The target is a TlpA family protein disulfide reductase from Pedobacter sp. BS3.

Target sequence: MYPLWRKDVIPALIRHSNLHLSRIRFFLLLGKKLPEFKLTDLRGDEFSSSQLIGKSALLNYWAIYCVPCVAEMPELNKLKEKYGDKMNFVAFTENTCKDDDLIKFLEKHPFNYYILQNAENYKKTLKISAIPRNLFIDKEGYVRYIQGNFPYTAFDLEKGIKKYDDNNYFVKIIEELTAIQ

Starting minibinder: MVEAKIRVKRGDEELEEIRELDIEEFDLDEIMEKVLDLVEKVVEENDLEEEGLEMIITMKMKDENGEEVKIKFEIEFSEDENGDGFLDIIIYMN

All structures and effects on binding here are computed rather than measured, and may be mistaken.

What does E64A/D88H do to the starting design, our initial parent? The mutant is predicted to bind far worse and cannot be placed reliably on the target. In the parent, the binder's loop residue Glu64 grazes target Arg15, while Asp88, on strand 5, forms a salt bridge with target Arg25. Mostly neutral histidine is a poor partner for arginine, so losing that bridge is a plausible cause, though both acids go at once.

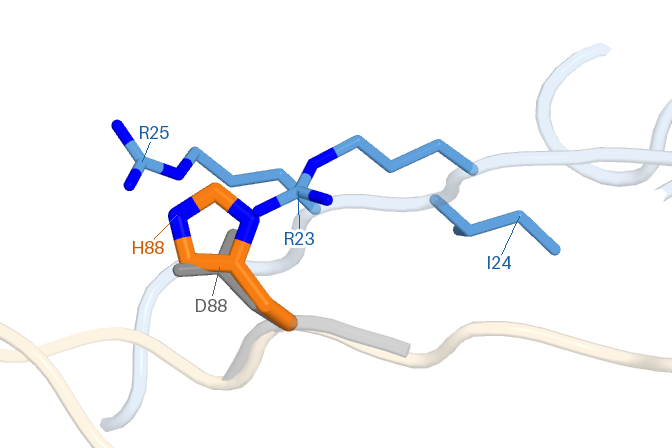
D88H overlaid on the parent's pose near target Arg23, Ile24 and Arg25, with the old side chain gray, the new one orange and the target blue. In every panel, a dashed line is a polar contact in that particular model; the description keeps to bonds found in a majority of the models.

How does I91Q/M93N, on strand 5, fare? Predicted affinity falls steeply, and the binding mode becomes uncertain. The parent's Ile91 rests against target Leu13 and makes backbone hydrogen bonds with Leu21 and Ser22, while its Met93 lies against target Arg15 and Leu21. Two polar amides may leave those leucines without nonpolar cover in this parent.

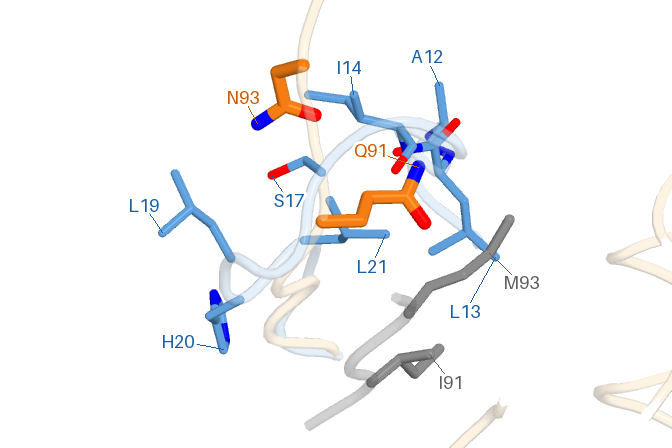
I91Q/M93N overlaid on the parent's pose near target Leu13, Leu19 and Leu21.

What if the pair is L36K/I91Q? This mutant ranks far worse, with no dependable model of the complex. On the binder's helix 1, Leu36 normally meets target Trp5 and Phe26. Changing it along with Ile91 alters hydrophobic contacts on both helix and strand, and the cost cannot be assigned to either edit.

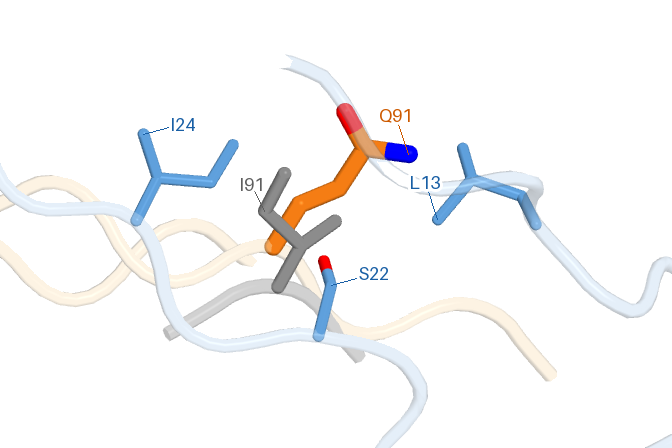
I91Q overlaid on the parent's pose beside target Leu13, Ser22 and Ile24.

How about D29A/G83A/F86I? The combination is predicted to be very harmful, leaving the binder's position in doubt. In the parent, Asp29 on helix 1 touches target Lys7. On strand 5, Gly83 brushes target residues 127 to 129, and Phe86 lies across target Arg25, Phe26 and Phe27. Isoleucine lacks that broad aromatic face, and alanine restricts the backbone more than glycine does, so either change could matter.

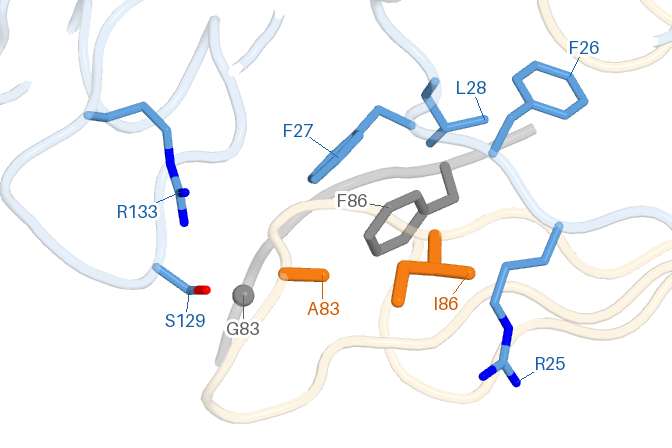
F86I and G83A with target Arg25, Phe26, Phe27 and Ser129.

What follows from E33Q/L36Q/D63E? The mutant is far inferior by the score and finds no convincing placement. The parent's Glu33 only skims target Pro3 and Trp5, whereas its Asp63, on strand 3, forms a salt bridge with target Arg15. Glutamate keeps that charge but shifts its reach, and Gln36 offers the target's aromatic rings less nonpolar surface than leucine. Their effects cannot be separated.

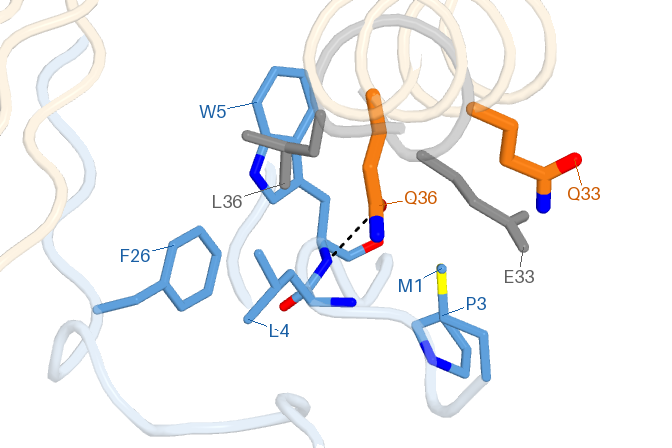
L36Q and E33Q near target Pro3, Trp5 and Phe26.

What comes of E30R/I91Q? It is predicted to bind much worse, with an unresolved binding mode. Binder Glu30, on helix 1, has no lasting target contact, so suspicion falls on Ile91 and its cover of target Leu13 in this parent. A charge reversal can act indirectly, however, and I91Q is not tested alone.

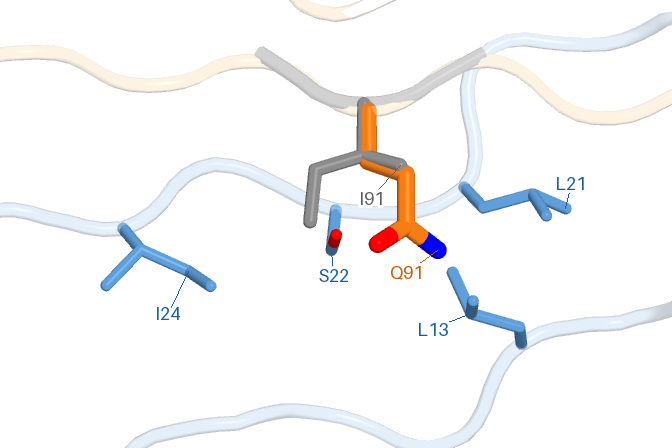
I91Q overlaid on the parent's pose near target Leu13, Leu21, Ser22 and Ile24.

Where does L36E/D84E/I91E land? It ranks far below the parent and yields no trustworthy complex. Binder positions 36 and 91 now bring negative charges to hydrophobic patches. The edit on strand 5 at position 84 also disturbs a close fit: Asp84 nestles against target Phe27 and Ile128, hydrogen bonds to the backbone of Ser129 and Ala130, and forms a salt bridge with Arg133. Glutamate may be too long to preserve it all.

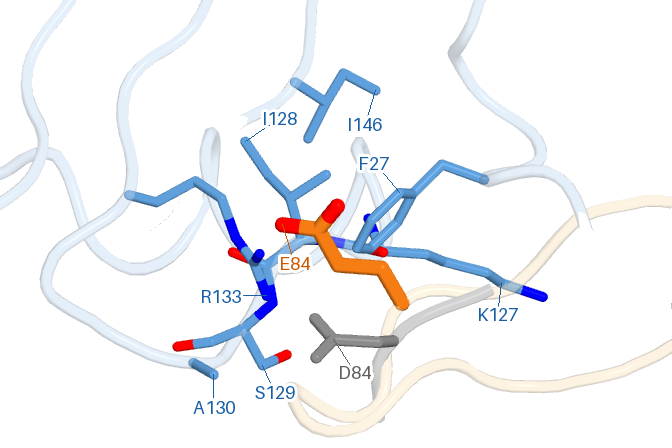
D84E overlaid on the parent's pose among target Phe27, Ser129, Ala130 and Arg133.

What about D29L/E33G, both on helix 1? Predicted affinity rises, and this mutant becomes the parent. Binder residue 29 leaves target Lys7 and, as leucine, settles against Trp5 and Ile10. Gly33 gives up the glutamate's faint contacts. Nonpolar contact with the target's helical residues is a likely benefit, although removing Glu33 may contribute.

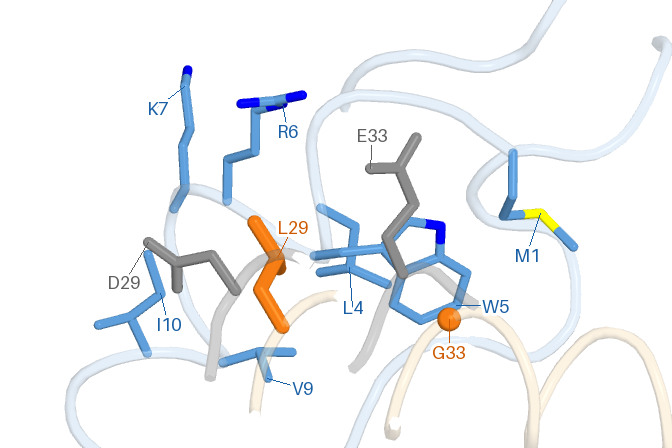
D29L/E33G beside target Trp5, Lys7 and Ile10.

How does this parent take L36K/E40D, also on helix 1? The pair is predicted to be helpful and is carried forward. Binder Lys36 keeps leucine's contact with target Phe26 and adds hydrogen bonds to the backbone of Leu28 and Leu30. Lysine suits such a site, with a hydrocarbon stem for the ring and an amine for the carbonyls. Binder Asp40 meets target Lys32 more fully than glutamate did. Elsewhere, binder Met32 gains target Ile24, and binder Asp88 gains a salt bridge to Arg23 and closer contact with Arg25. The earlier result for L36K evidently depended on its partner edit or its parent.

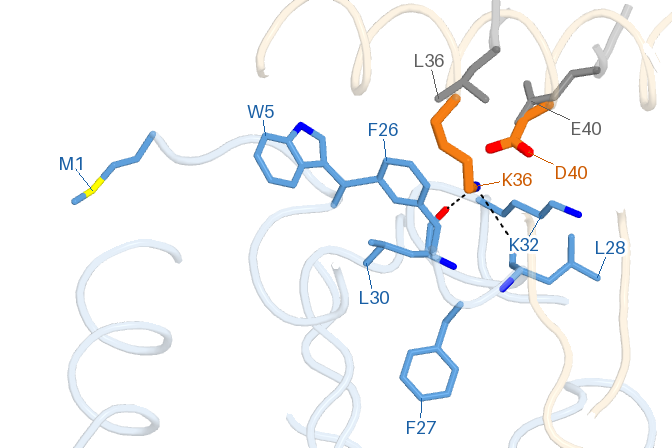
L36K/E40D with target Phe26, Leu28, Leu30 and Lys32.

What is the effect of D40Y/F86R? Predicted affinity falls sharply. Binder Tyr40 contacts target Gly31 and Lys32 and hydrogen bonds to the backbone of Leu28 and Leu30, but binder Lys36 loses its own bond to Leu28. Binder Arg86 still touches target Arg25 and Phe27, now placing a positive charge beside Arg25. Repulsion and competition for the same backbone may outweigh the new contacts.

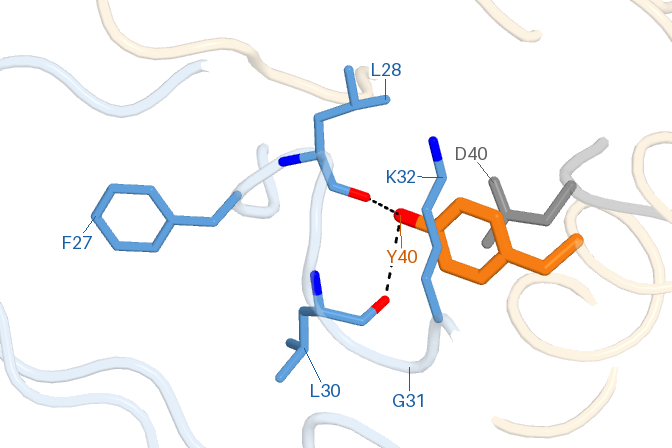
D40Y near target Leu28, Leu30, Gly31 and Lys32.

How does M32R/G83V/D88S compare? It ranks much worse, and its placement is unreliable. The parent's Met32, on helix 1, lies against target Ile24, an awkward neighbour for a charge. Its Gly83 makes a backbone hydrogen bond to target Ser129 that bulky valine could strain, and serine cannot replace Asp88's salt bridges to target Arg23 and Arg25. Any of these could account for the drop.

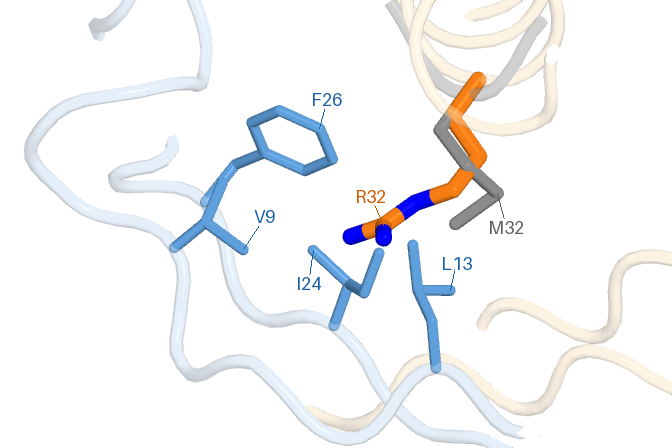
M32R overlaid on the parent's pose near target Leu13, Ile24 and Phe26.

What happens with D37H/D40Y? The mutant is predicted to bind far worse, with no settled orientation. On helix 1, the parent's Asp37 has no persistent target contact, while Asp40 sits against target Lys32. Both mutants containing Tyr40 fare badly, which suggests a preference for the small acid, though each carries another edit.

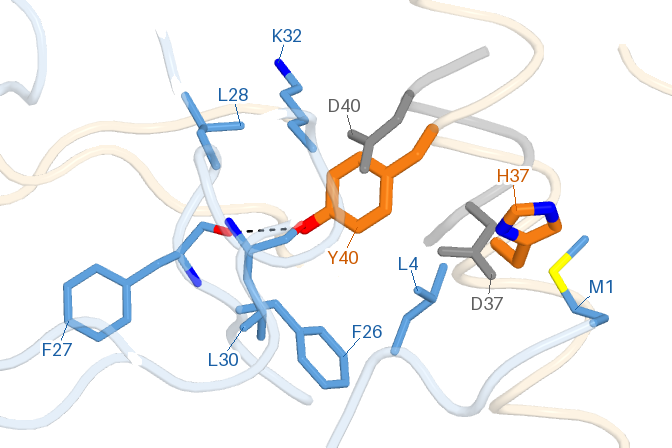
D40Y and D37H near target Phe26, Leu28, Leu30 and Lys32.

And E50P/D84Y? These edits are predicted to be strongly harmful, and the modelled complex is doubtful. The parent's Glu50, in a loop, touches target Leu28 and forms a salt bridge with Lys32, a bridge proline cannot make. Tyrosine at binder position 84 removes the charge facing target Arg133 and probably crowds the loop around Ser129.

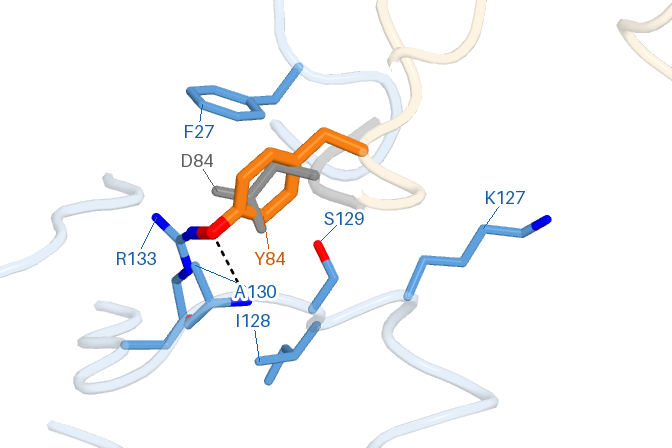
D84Y among target Phe27, Ile128, Ser129 and Arg133.

What does M32F/K36L/F86E bring? The mutant is greatly inferior by the score and cannot be positioned with confidence. Binder Leu36 has no amine to bond to the backbone of target Leu28 and Leu30, and Phe32 puts a rigid ring where methionine met target Ile24. Binder Glu86 might attract target Arg25 but sacrifices the ring against Phe27. Leu36 served in earlier parents, so it is unlikely to explain everything.

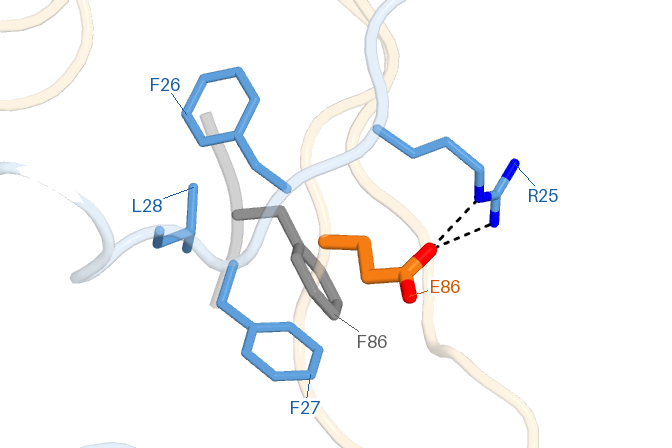
F86E beside target Arg25, Phe26 and Phe27.

How does strand 5 respond to D84E/G85V/Y92P? The mutant ranks far worse. Binder Glu84 retains the salt bridge to target Arg133 and adds a hydrogen bond to Ser129, but loses Ile128 and the backbone bond to Ala130. Binder Val85 touches target Leu28 and Lys127 yet gives up glycine's backbone bond to Lys127, and Pro92 loses tyrosine's contacts with target Leu19 and Leu21. Although binder Phe86 gains target Phe26, binder Asn82 loses its bond to Ser129. Together, these changes suggest a strand whose pairing has loosened.

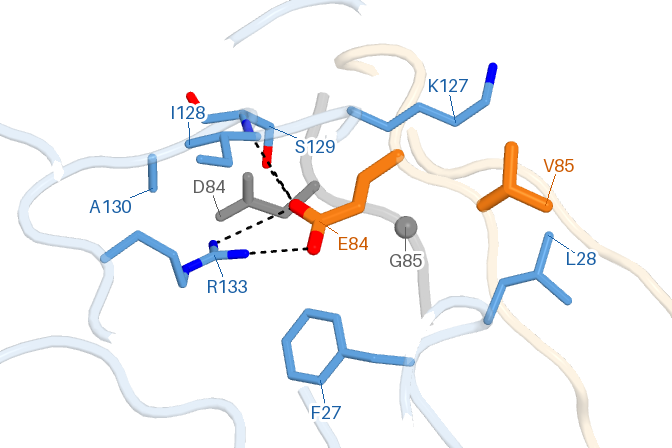
D84E and G85V with target Leu28, Lys127, Ser129, Ala130 and Arg133.

What should we expect from D37L/I90T/I91Q? This mutant is predicted to bind better and becomes the parent. Where aspartate made no regular contact, binder Leu37 reaches target Trp5, Ile10, Leu13 and Gly31, the likeliest source of the gain. On strand 5, Thr90 leaves target Leu21 and only brushes Ser22 and Arg23. Binder Gln91 preserves isoleucine's contact and backbone bonding with target Ser22. Ile91 had already moved off target Leu13 in the preceding parent, which may be why glutamine is now accommodated.

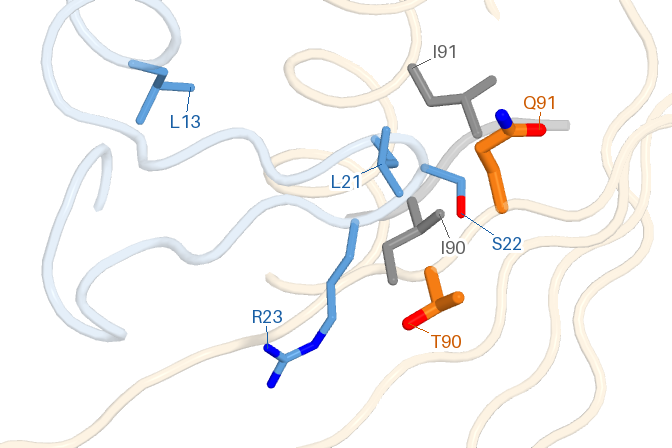
I91Q and I90T near target Leu13, Leu21, Ser22 and Arg23.

What does K34Q/G85A change? The pair is predicted to be harmless, ranking about level, so the parent stays. On helix 1, Gln34 loses lysine's contact with target Ile10. Binder Ala85 keeps the backbone bonds to target Leu28 and Lys127 while also touching both, and binder Phe86 gains target Phe26. A methyl group seems to fit where valine may have been too large, although gains and losses could be cancelling.

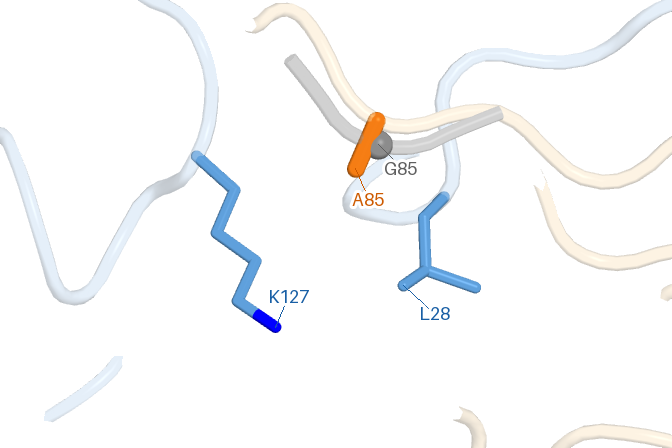
G85A with target Leu28 and Lys127.

How does K36Y/F77Q turn out? Predicted affinity falls a long way, and no clear binding mode emerges. Tyrosine at binder position 36 lacks the flexible amine that bonds to the backbone of target Leu28 and Leu30. On strand 4, glutamine replaces the Phe77 ring that covers target Leu28. Both edits affect the same target loop, so neither can be singled out.

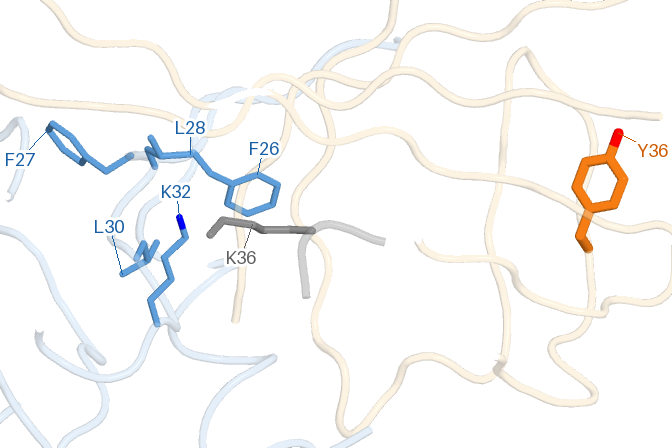
K36Y overlaid on the parent's pose near target Phe26, Leu28 and Leu30.

The best design overall carries D29L/E33G/L36K/D37L/E40D/I90T/I91Q. It ranks far better than the start, and its interface is confidently predicted.

Final sequence: MVEAKIRVKRGDEELEEIRELDIEEFDLLEIMGKVKLLVDKVVEENDLEEEGLEMIITMKMKDENGEEVKIKFEIEFSEDENGDGFLDITQYMN

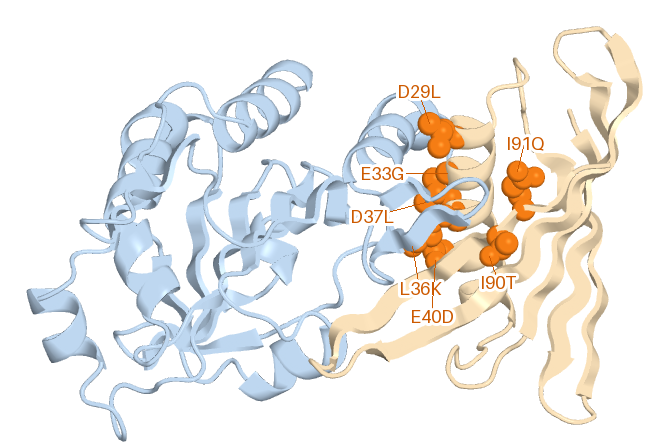
The final complex, with the target pale blue, the binder pale orange and side chains that differ from the start shown as orange spheres.

The predictions favor a binder whose strand 5 pairs, through the backbone of residues 85, 87, 89 and 91, with the target's stretch from Ser22 to Leu28. Along that strand they favor a short acid at 84 for target Arg133 and the Ser129 loop, glycine or alanine at 85, an aromatic ring at 86 against target Arg25 and Phe27, and an acid at 88 for target Arg23 and Arg25. Binder position 91 can be polar in the right setting.

On helix 1, they favor leucine at 37 for target Trp5, Ile10 and Leu13, methionine at 32 for target Ile24, and leucine at 29, which ends up against target Leu19. Binder Lys36 bridges target Phe26 and the nearby loop backbone, binder Asp40 and Glu50 attend to target Lys32, and binder Phe77 covers target Leu28. Since every mutant combines edits, the cautions are inferences: avoid positive charge beside target Arg25, extra bulk at binder positions 40 and 83 to 85, proline in the pairing strand, and changes that leave the target's hydrophobic patches uncovered.